# Mutating a minibinder against holo-[acyl-carrier-protein] synthase

The target is holo-[acyl-carrier-protein] synthase from Mollicutes, an enzyme that attaches phosphopantetheine to acyl carrier protein. The site is a largely hydrophobic sheet with an exposed strand edge, bordered by charged residues.

Target sequence: MINNVGIDIVENKRIKLKKEFIIKVLSTNEIQTFNTKTKKQKKEFLAGRWAVKEAIIKTLDQAISMNKIDIEYVNQKPVIQNKELQNILISISHEKKYAIGIALKQSDNK

Starting binder, 70 residues: DLAQELLRKAYARVREVIPDAEEALRLAARAVDQVLAQLPPGAVIPPRVFLDVNGRTFEVPYDPEYRRVQ

Predicted structure:
Amino acid sequence: MINNVGIDIVENKRIKLKKEFIIKVLSTNEIQTFNTKTKKQKKEFLAGRWAVKEAIIKTLDQAISMNKIDIEYVNQKPVIQNKELQNILISISHEKKYAIGIALKQSDNK
Amino acid sequence: DLAQELLRKAYARVREVIPDAEEALRLAARAVDQVLAQLPPGAVIPPRVFLDVNGRTFEVPYDPEYRRVQ
């Protein structure tokens, strides 16, 4: 059963490659991946992670800092690594000048 | 049908922030496709769907009759 749905659409131009913003959005593990990227790839990566994390937060009853959410690609799909959040399905896509993140929060009882 | 209803509502909200109609429709359609792709058959969609476009958040309520995925 799906309890909540979050959708976040963000324009890539709004993404700043400033240290304060990167540290606010990305987990420690994600920063390691981010640092392997080219400048263009960094902007796309950060936009996607910001979009999907905003979507995730919209499904939650309590606020959580974005950098506390750890996402990793498993079998070419983005998966939340946090055990308490693994009932949330996510998808990240890019449309030209935008990043799209979606999050669907499932019931644990099913 | 559920896809058409969700798209119509999502498009209306995306269009409030993104003035180009073709771009707004494309983005809304992509988001809806991503949501529907994650849903198992028979899933019940909650009455509250949250949509954010460039930092502006909308709540998109669903009609109870349209909440089941066919």
């Amino acid at each position: 059963m799906i309890n909540n749905v979050g959708i976040d659409i963000v324009e890539n131009k709004r993404i700043k490659l400033k240290k304060e913003f990167i540290i606010k959005v990305l987990s420690t593990n994600e920063i390691q991946t981010f640092n392997t990227k080219t400048k263009k790839q960094k902007k796309e990566f950060l936009a996607g992670r910001w979009a999907v994390k905003e979507a995730i937060i919209k499904t939650l009853d309590q606020a959580i800092s974005m950098n506390k959410i750890d996402i990793e690609y498993v079998n070419q799909k983005p998966v939340i690594q946090n055990k308490e959040l693994q009932n949330i399905l996510i998808s990240i896509s890019h449309e030209k000048k935008y990043a799209i993140g979606i999050a669907l929060k499932q019931s644990d009882n099913k | 049908d559920l896809a058409q209803e969700l798209l119509r509502k999502a498009y209306a909200r995306v269009r409030e922030v993104i003035p180009d109609a073709e771009e707004a429709l494309r983005l809304a359609a992509r988001a809806v496709d991503q949501v529907l792709a994650q849903l198992p058959p028979g899933a019940v969609i909650p009455p509250r769907v949250f949509l954010d476009v460039n930092g502006r958040t909308f709540e998109v309520p669903y009609d109870p009759e349209y909440r089941r995925v066919q």

Every structure and binding effect here is computed, not measured. The binder lays its second helix across the sheet and pairs its first strand with target Val5, Ile7 and Ile9. Mutations are always in the binder, and three-letter names denote target residues unless marked otherwise.

## The helix and the paired strand

Trial 1 changes alanine 10 to isoleucine and leucine 27 to alanine. The alanine has no steady contact, while the leucine packs against target Ile9, Glu95, Tyr98 and Ile100. Once this variant is adopted, the binder is predicted to bind much more tightly, and it becomes the running best. Position 10 now grazes Ile7, position 27 keeps only Ile9, and binder Glu23 gains a hydrogen bond to Tyr98. A smaller side chain may let the helix settle better, though neither mutation is tested alone.

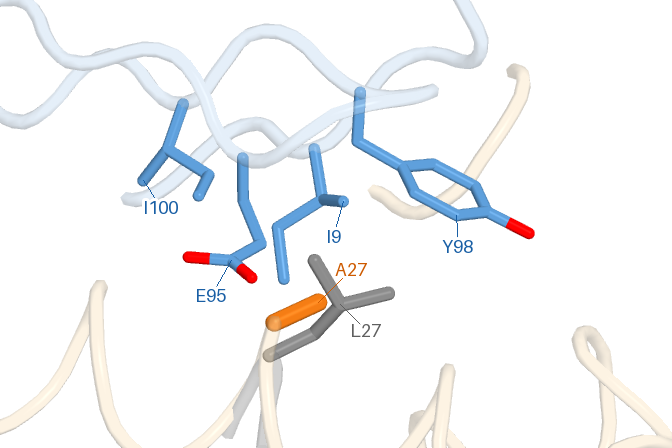
Leucine 27 to alanine beside Ile9, Glu95, Tyr98 and Ile100, with the old side chain gray, the new one orange and target residues blue. Each close-up shows one of several predicted models, with close polar atoms joined by dashes; the description keeps to bonds found in a majority of the models.

Trial 2 changes glutamine 34 to glutamate, glutamine 38 to arginine and aspartate 52 to glutamate. The glutamines hydrogen-bond to Ser91 and Ser93, and to the Ile90 backbone, respectively; the aspartate forms a salt bridge with Lys58. Introduce these and what you get is a steep decline in predicted binding. The salt bridge survives, but the bonds to Ser93 and Ile90 go, which may contribute.

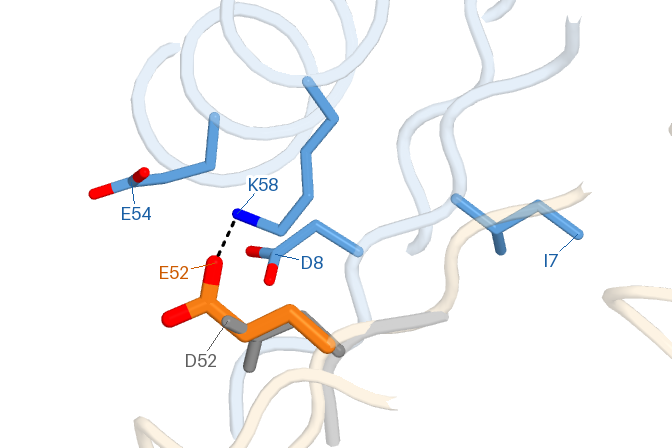
Aspartate 52 to glutamate with target Ile7, Asp8, Glu54 and Lys58.

Trial 3 changes alanine 27 to tyrosine, proline 46 to glycine and threonine 57 to aspartate. These touch Ile9, the stretch from Ile2 to Val5, and Lys58 (lightly), respectively. The computed outcome is a large loss of binding. The aspartate pairs with Lys58, but the proline's packing vanishes, and the tyrosine reaches Tyr98, apparently displacing binder Glu23.

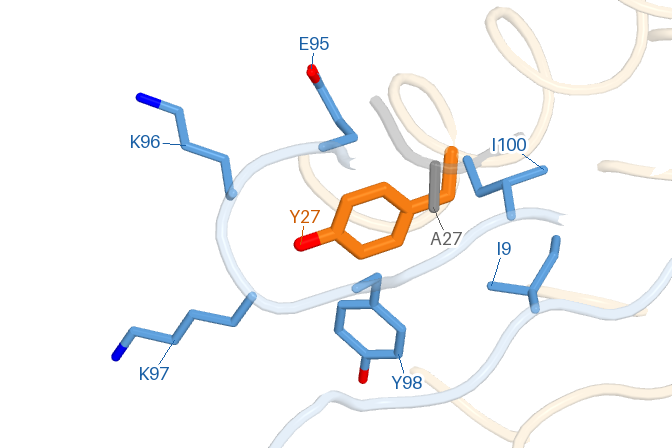
Alanine 27 to tyrosine among target Ile9, Glu95, Tyr98 and Ile100.

Trial 4 changes isoleucine 10 to valine and leucine 51 to alanine. Both old residues meet Ile7, the leucine more firmly. The model suggests that affinity ends up far lower. The pose shifts, the valine packs on Ile7 and Ile102, and position 51 loses contact. Alanine is probably too short to cover this hydrophobic patch.

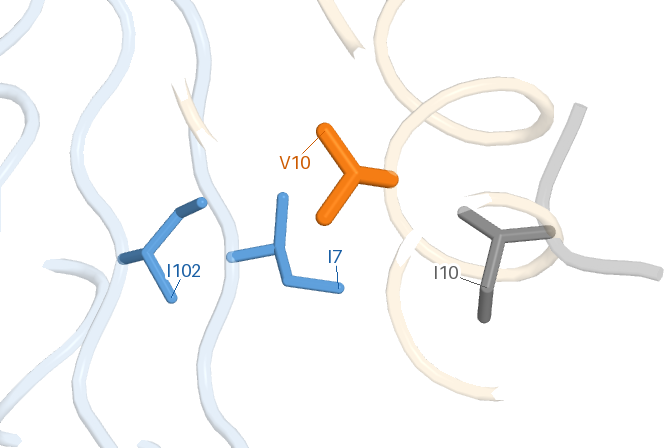
Isoleucine 10 to valine near target Ile7 and Ile102, with the old binder laid onto the new pose.

Trial 5 changes arginine 30 to tryptophan, phenylalanine 50 to leucine and aspartate 52 to glutamate. The arginine forms a salt bridge with Glu95; the other two pair with the target's edge strand and contact Lys58. With these adopted, the binder is expected to bind far more loosely. No reliable pose emerges, so any cause is conjecture, but tryptophan cannot replace the charge pair.

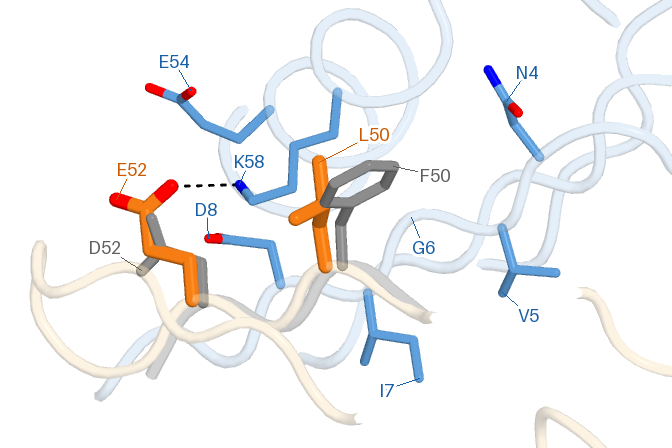
Aspartate 52 to glutamate and phenylalanine 50 to leucine along target Val5, Ile7, Asp8 and Lys58.

## The serines and the charged rim

Trial 6 changes tyrosine 11 to phenylalanine, glutamine 34 to arginine and proline 64 to glutamate. Only the glutamine has steady contacts, with Ser91, Ser93 and Ile102. Introduce the three and predicted binding falls sharply. The model cannot place the binder confidently, and the two mutations away from the interface could matter through the binder's fold.

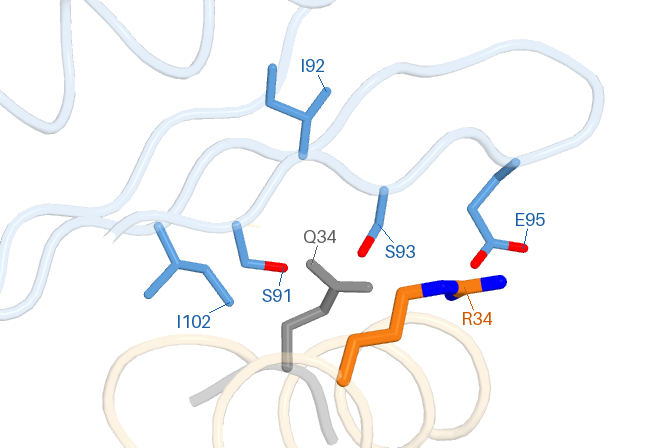
Glutamine 34 to arginine near target Ser91, Ser93 and Ile102.

Trial 7 changes isoleucine 18 to leucine and arginine 30 to tyrosine. The isoleucine rests on Tyr98, and the arginine on Ser93 and Ile100 while pairing with Glu95. The outcome is a large predicted loss. The leucine keeps Tyr98, but the tyrosine holds only Ser93. Binder Glu23 loses its Lys97 salt bridge and nears the like-charged Glu95, suggesting that the arginine helps balance charge here.

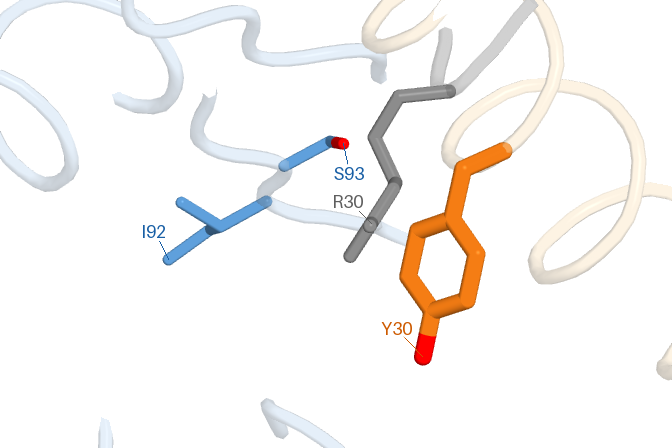
Arginine 30 to tyrosine beside target Ile92 and Ser93, with the old binder laid onto the new pose.

Trial 8 changes isoleucine 10 to valine, arginine 26 to alanine and asparagine 54 to leucine. The first grazes Ile7, the second lies against Glu95, and the asparagine hydrogen-bonds with Ile9, Glu11 and Arg14. The model suggests that this leaves affinity lower than before. The pose shifts, the valine meets Ile7 and Ile102, and positions 26 and 54 lose contact. Leucine has no amide to hydrogen-bond with, which may loosen the strand's end.

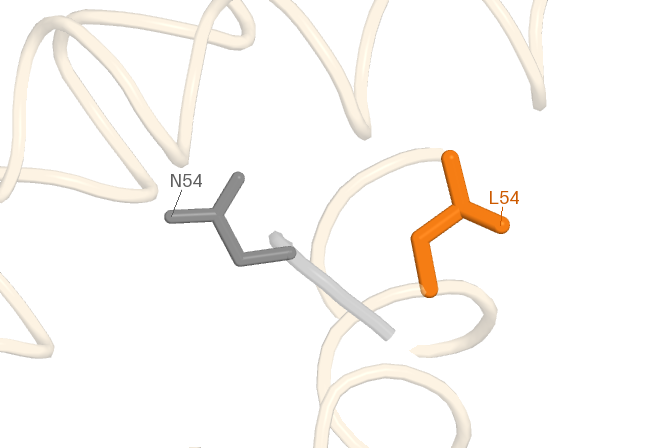
Asparagine 54 to leucine, with the old binder laid onto the new pose and no target residue close enough to draw.

## The hydrophobic face and the strand edge

Trial 9 changes glutamine 34 to tyrosine, valine 49 to aspartate and valine 53 to tyrosine. The glutamine bonds to the serines, valine 49 packs on Val5 and Ile7, and valine 53 brushes Asp8 and Ile9. Once these are adopted, modelled binding is much looser, with no dependable pose. Burying a carboxylate against hydrophobic residues is one plausible cost.

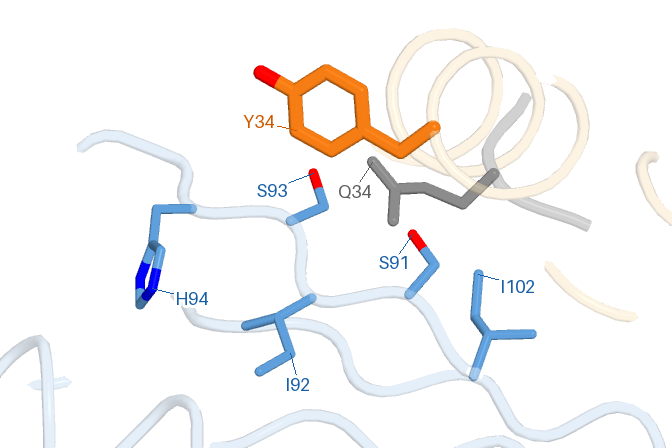
Glutamine 34 to tyrosine near target Ser91, Ser93 and Ile102.

Trial 10 changes alanine 31 to valine, proline 46 to serine and aspartate 52 to asparagine. The alanine skims Ile7, Ile9, Ile100 and Ile102, the proline covers Ile2 to Val5, and the aspartate pairs with Lys58. Introduce these and you get a steep predicted decline. The pose is uncertain; crowding under the helix, lost proline packing and a neutralized salt bridge are all candidates.

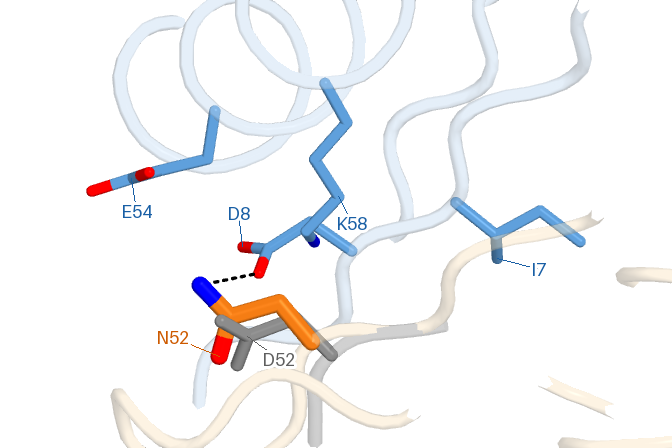
Aspartate 52 to asparagine with target Ile7, Asp8, Glu54 and Lys58.

Trial 11 changes arginine 26 to lysine, alanine 27 to glutamine and asparagine 54 to aspartate. They contact Glu95, Ile9 and the Ile9, Glu11 and Arg14 cluster, respectively. The computed outcome is a heavy loss of binding, without a trustworthy pose. Glutamine may be too large and polar beside Ile9.

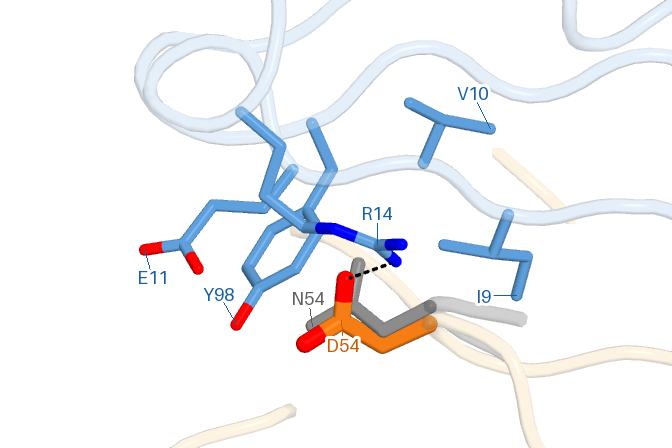
Asparagine 54 to aspartate near target Ile9, Glu11 and Arg14.

Trial 12 changes isoleucine 10 to leucine, leucine 51 to glutamate and asparagine 54 to glutamine. The first two flank Ile7, and the asparagine bonds to the Glu11 backbone. The model suggests far lower affinity and settles on no pose. Charge probably suits Ile7 poorly, and the longer amide may overshoot its partner.

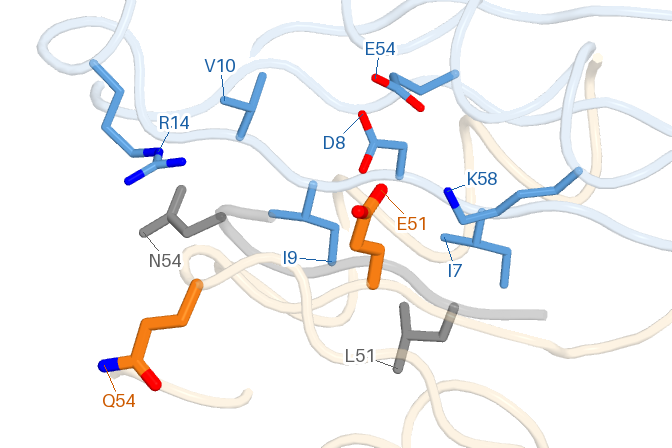
Asparagine 54 to glutamine and leucine 51 to glutamate near target Ile7, Ile9 and Arg14, with the variant laid onto the earlier pose.

Trial 13 changes arginine 30 to glutamate, leucine 51 to tyrosine and valine 53 to leucine. The arginine pairs with Glu95, the leucine covers Ile7, and the valine lightly meets Asp8 and Ile9. With these adopted, the binder is predicted to bind far more loosely. Its placement is unresolved, but a glutamate facing Glu95 would turn attraction into repulsion.

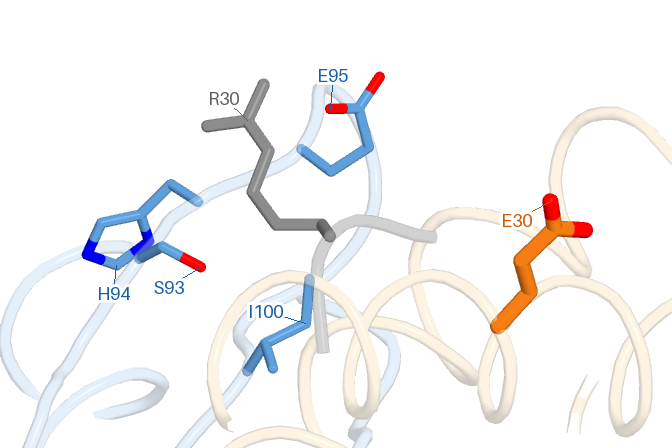
Arginine 30 to glutamate near target Ser93, Glu95 and Ile100, with the variant laid onto the earlier pose.

## The helix end and the loops

Trial 14 changes glutamine 38 to threonine, valine 44 to glutamate and isoleucine 45 to phenylalanine. The glutamine bonds to the Ile90 backbone and touches Leu104, the valine grazes Ile2, and the isoleucine has no steady contact. Introduce these and predicted binding improves, making this the running best. The threonine packs on Leu89, Ile102 and Leu104, the phenylalanine reaches Val5, and the glutamate brushes Met1 and Ile2. Binder Pro40 also gains Ile2 and Leu89, so broader hydrophobic packing is the likely reason.

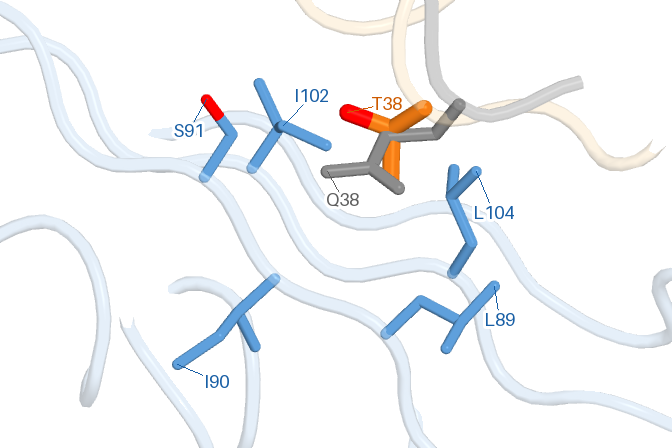
Glutamine 38 to threonine among target Leu89, Ile90, Ile102 and Leu104.

Trial 15 changes valine 32 to leucine, threonine 38 to glutamine and asparagine 54 to aspartate. The valine has no steady contact, the threonine sits in its hydrophobic patch, and the asparagine ties down the strand's end. The outcome is a predicted loss. In a different pose, the glutamine meets Lys77 and Leu89 while the aspartate lets go, so two anchors may be weakened together.

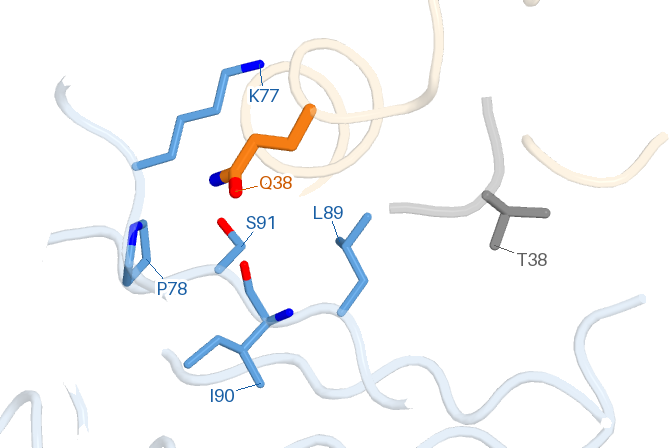
Threonine 38 to glutamine near target Lys77, Leu89 and Ile90, with the old binder laid onto the new pose.

Trial 16 changes glutamine 4 to glutamate and asparagine 54 to aspartate. Only the asparagine holds the target, through Ile9, Glu11 and Arg14. The model suggests that affinity is left far lower. Position 4 still makes no steady contact, and the aspartate only grazes Tyr98. It is the likelier cause, since a carboxylate cannot donate a hydrogen bond to the Glu11 backbone.

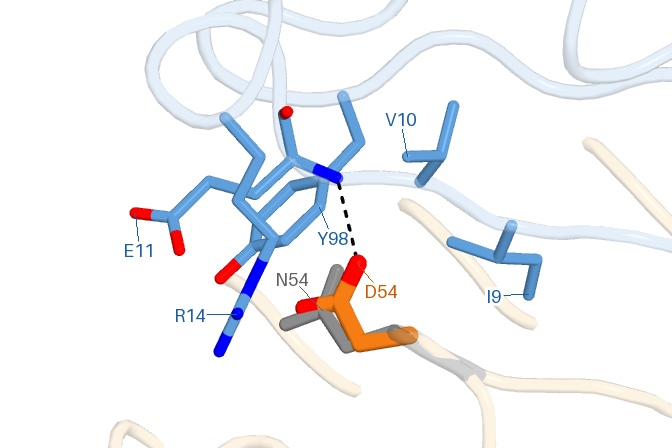
Asparagine 54 to aspartate near target Ile9, Glu11, Arg14 and Tyr98.

Trial 17 changes leucine 25 to glutamate, glutamine 34 to arginine and tyrosine 62 to leucine. Only the glutamine has steady contacts, bonding to Ser91, Ser93 and the Ile100 backbone and packing on Ile102. Once this variant is adopted, the binder is predicted to bind more tightly, and it becomes the running best. The arginine keeps just a Ser91 bond and Ser93 packing, and the other two stay off the target, so the contacts do not explain the gain. The same arginine appears in trial 6, so the accompanying mutations seem to matter.

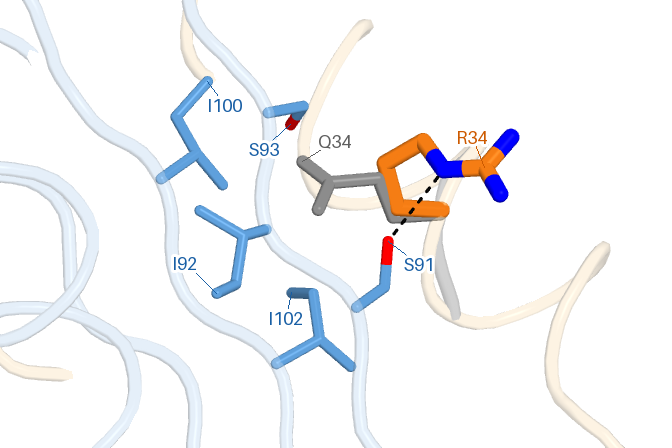
Glutamine 34 to arginine near target Ser91, Ser93, Ile100 and Ile102.

## The whole interface

The best design combines the mutations of trials 1, 14 and 17. It has a confidently modelled interface and is predicted to bind far better than the start.

Final binder: DLAQELLRKIYARVREVIPDAEEAERAAARAVDRVLATLPPGAEFPPRVFLDVNGRTFEVPLDPEYRRVQ

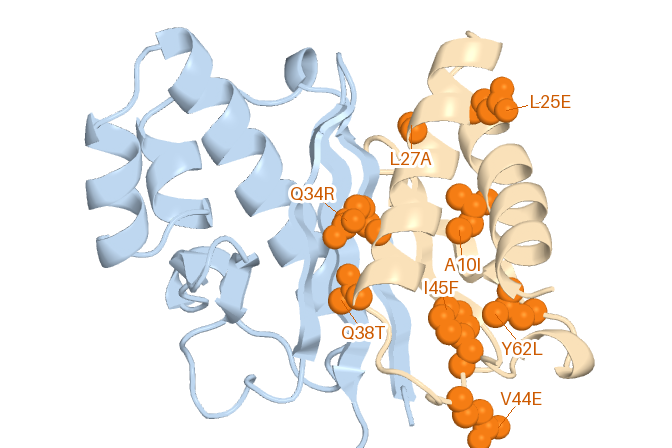
The final complex, with the target pale blue, the binder pale orange and side chains that differ from the start as orange spheres.

The predictions favor a binder that extends the target's sheet through positions 50, 52 and 54, with aspartate 52 facing Lys58 and asparagine 54 bonding to the Glu11 backbone. They favor hydrophobic side chains at binder positions 45, 46, 49 and 51 over Ile2, Val5 and Ile7, alanine at 27 against Ile9, and a compact threonine at 38 by Leu89 and Leu104. At the rim, they favor binder Arg30 opposite Glu95, binder Glu23 by Lys97 and Tyr98, and a hydrogen-bond donor at 34 for Ser91.

Because mutations always come in groups, each preference is an inference. The predictions argue against bulk at 27, charge at 49 or 51, and replacing binder Arg30, Pro46, Asp52 or Asn54, even with close chemical relatives.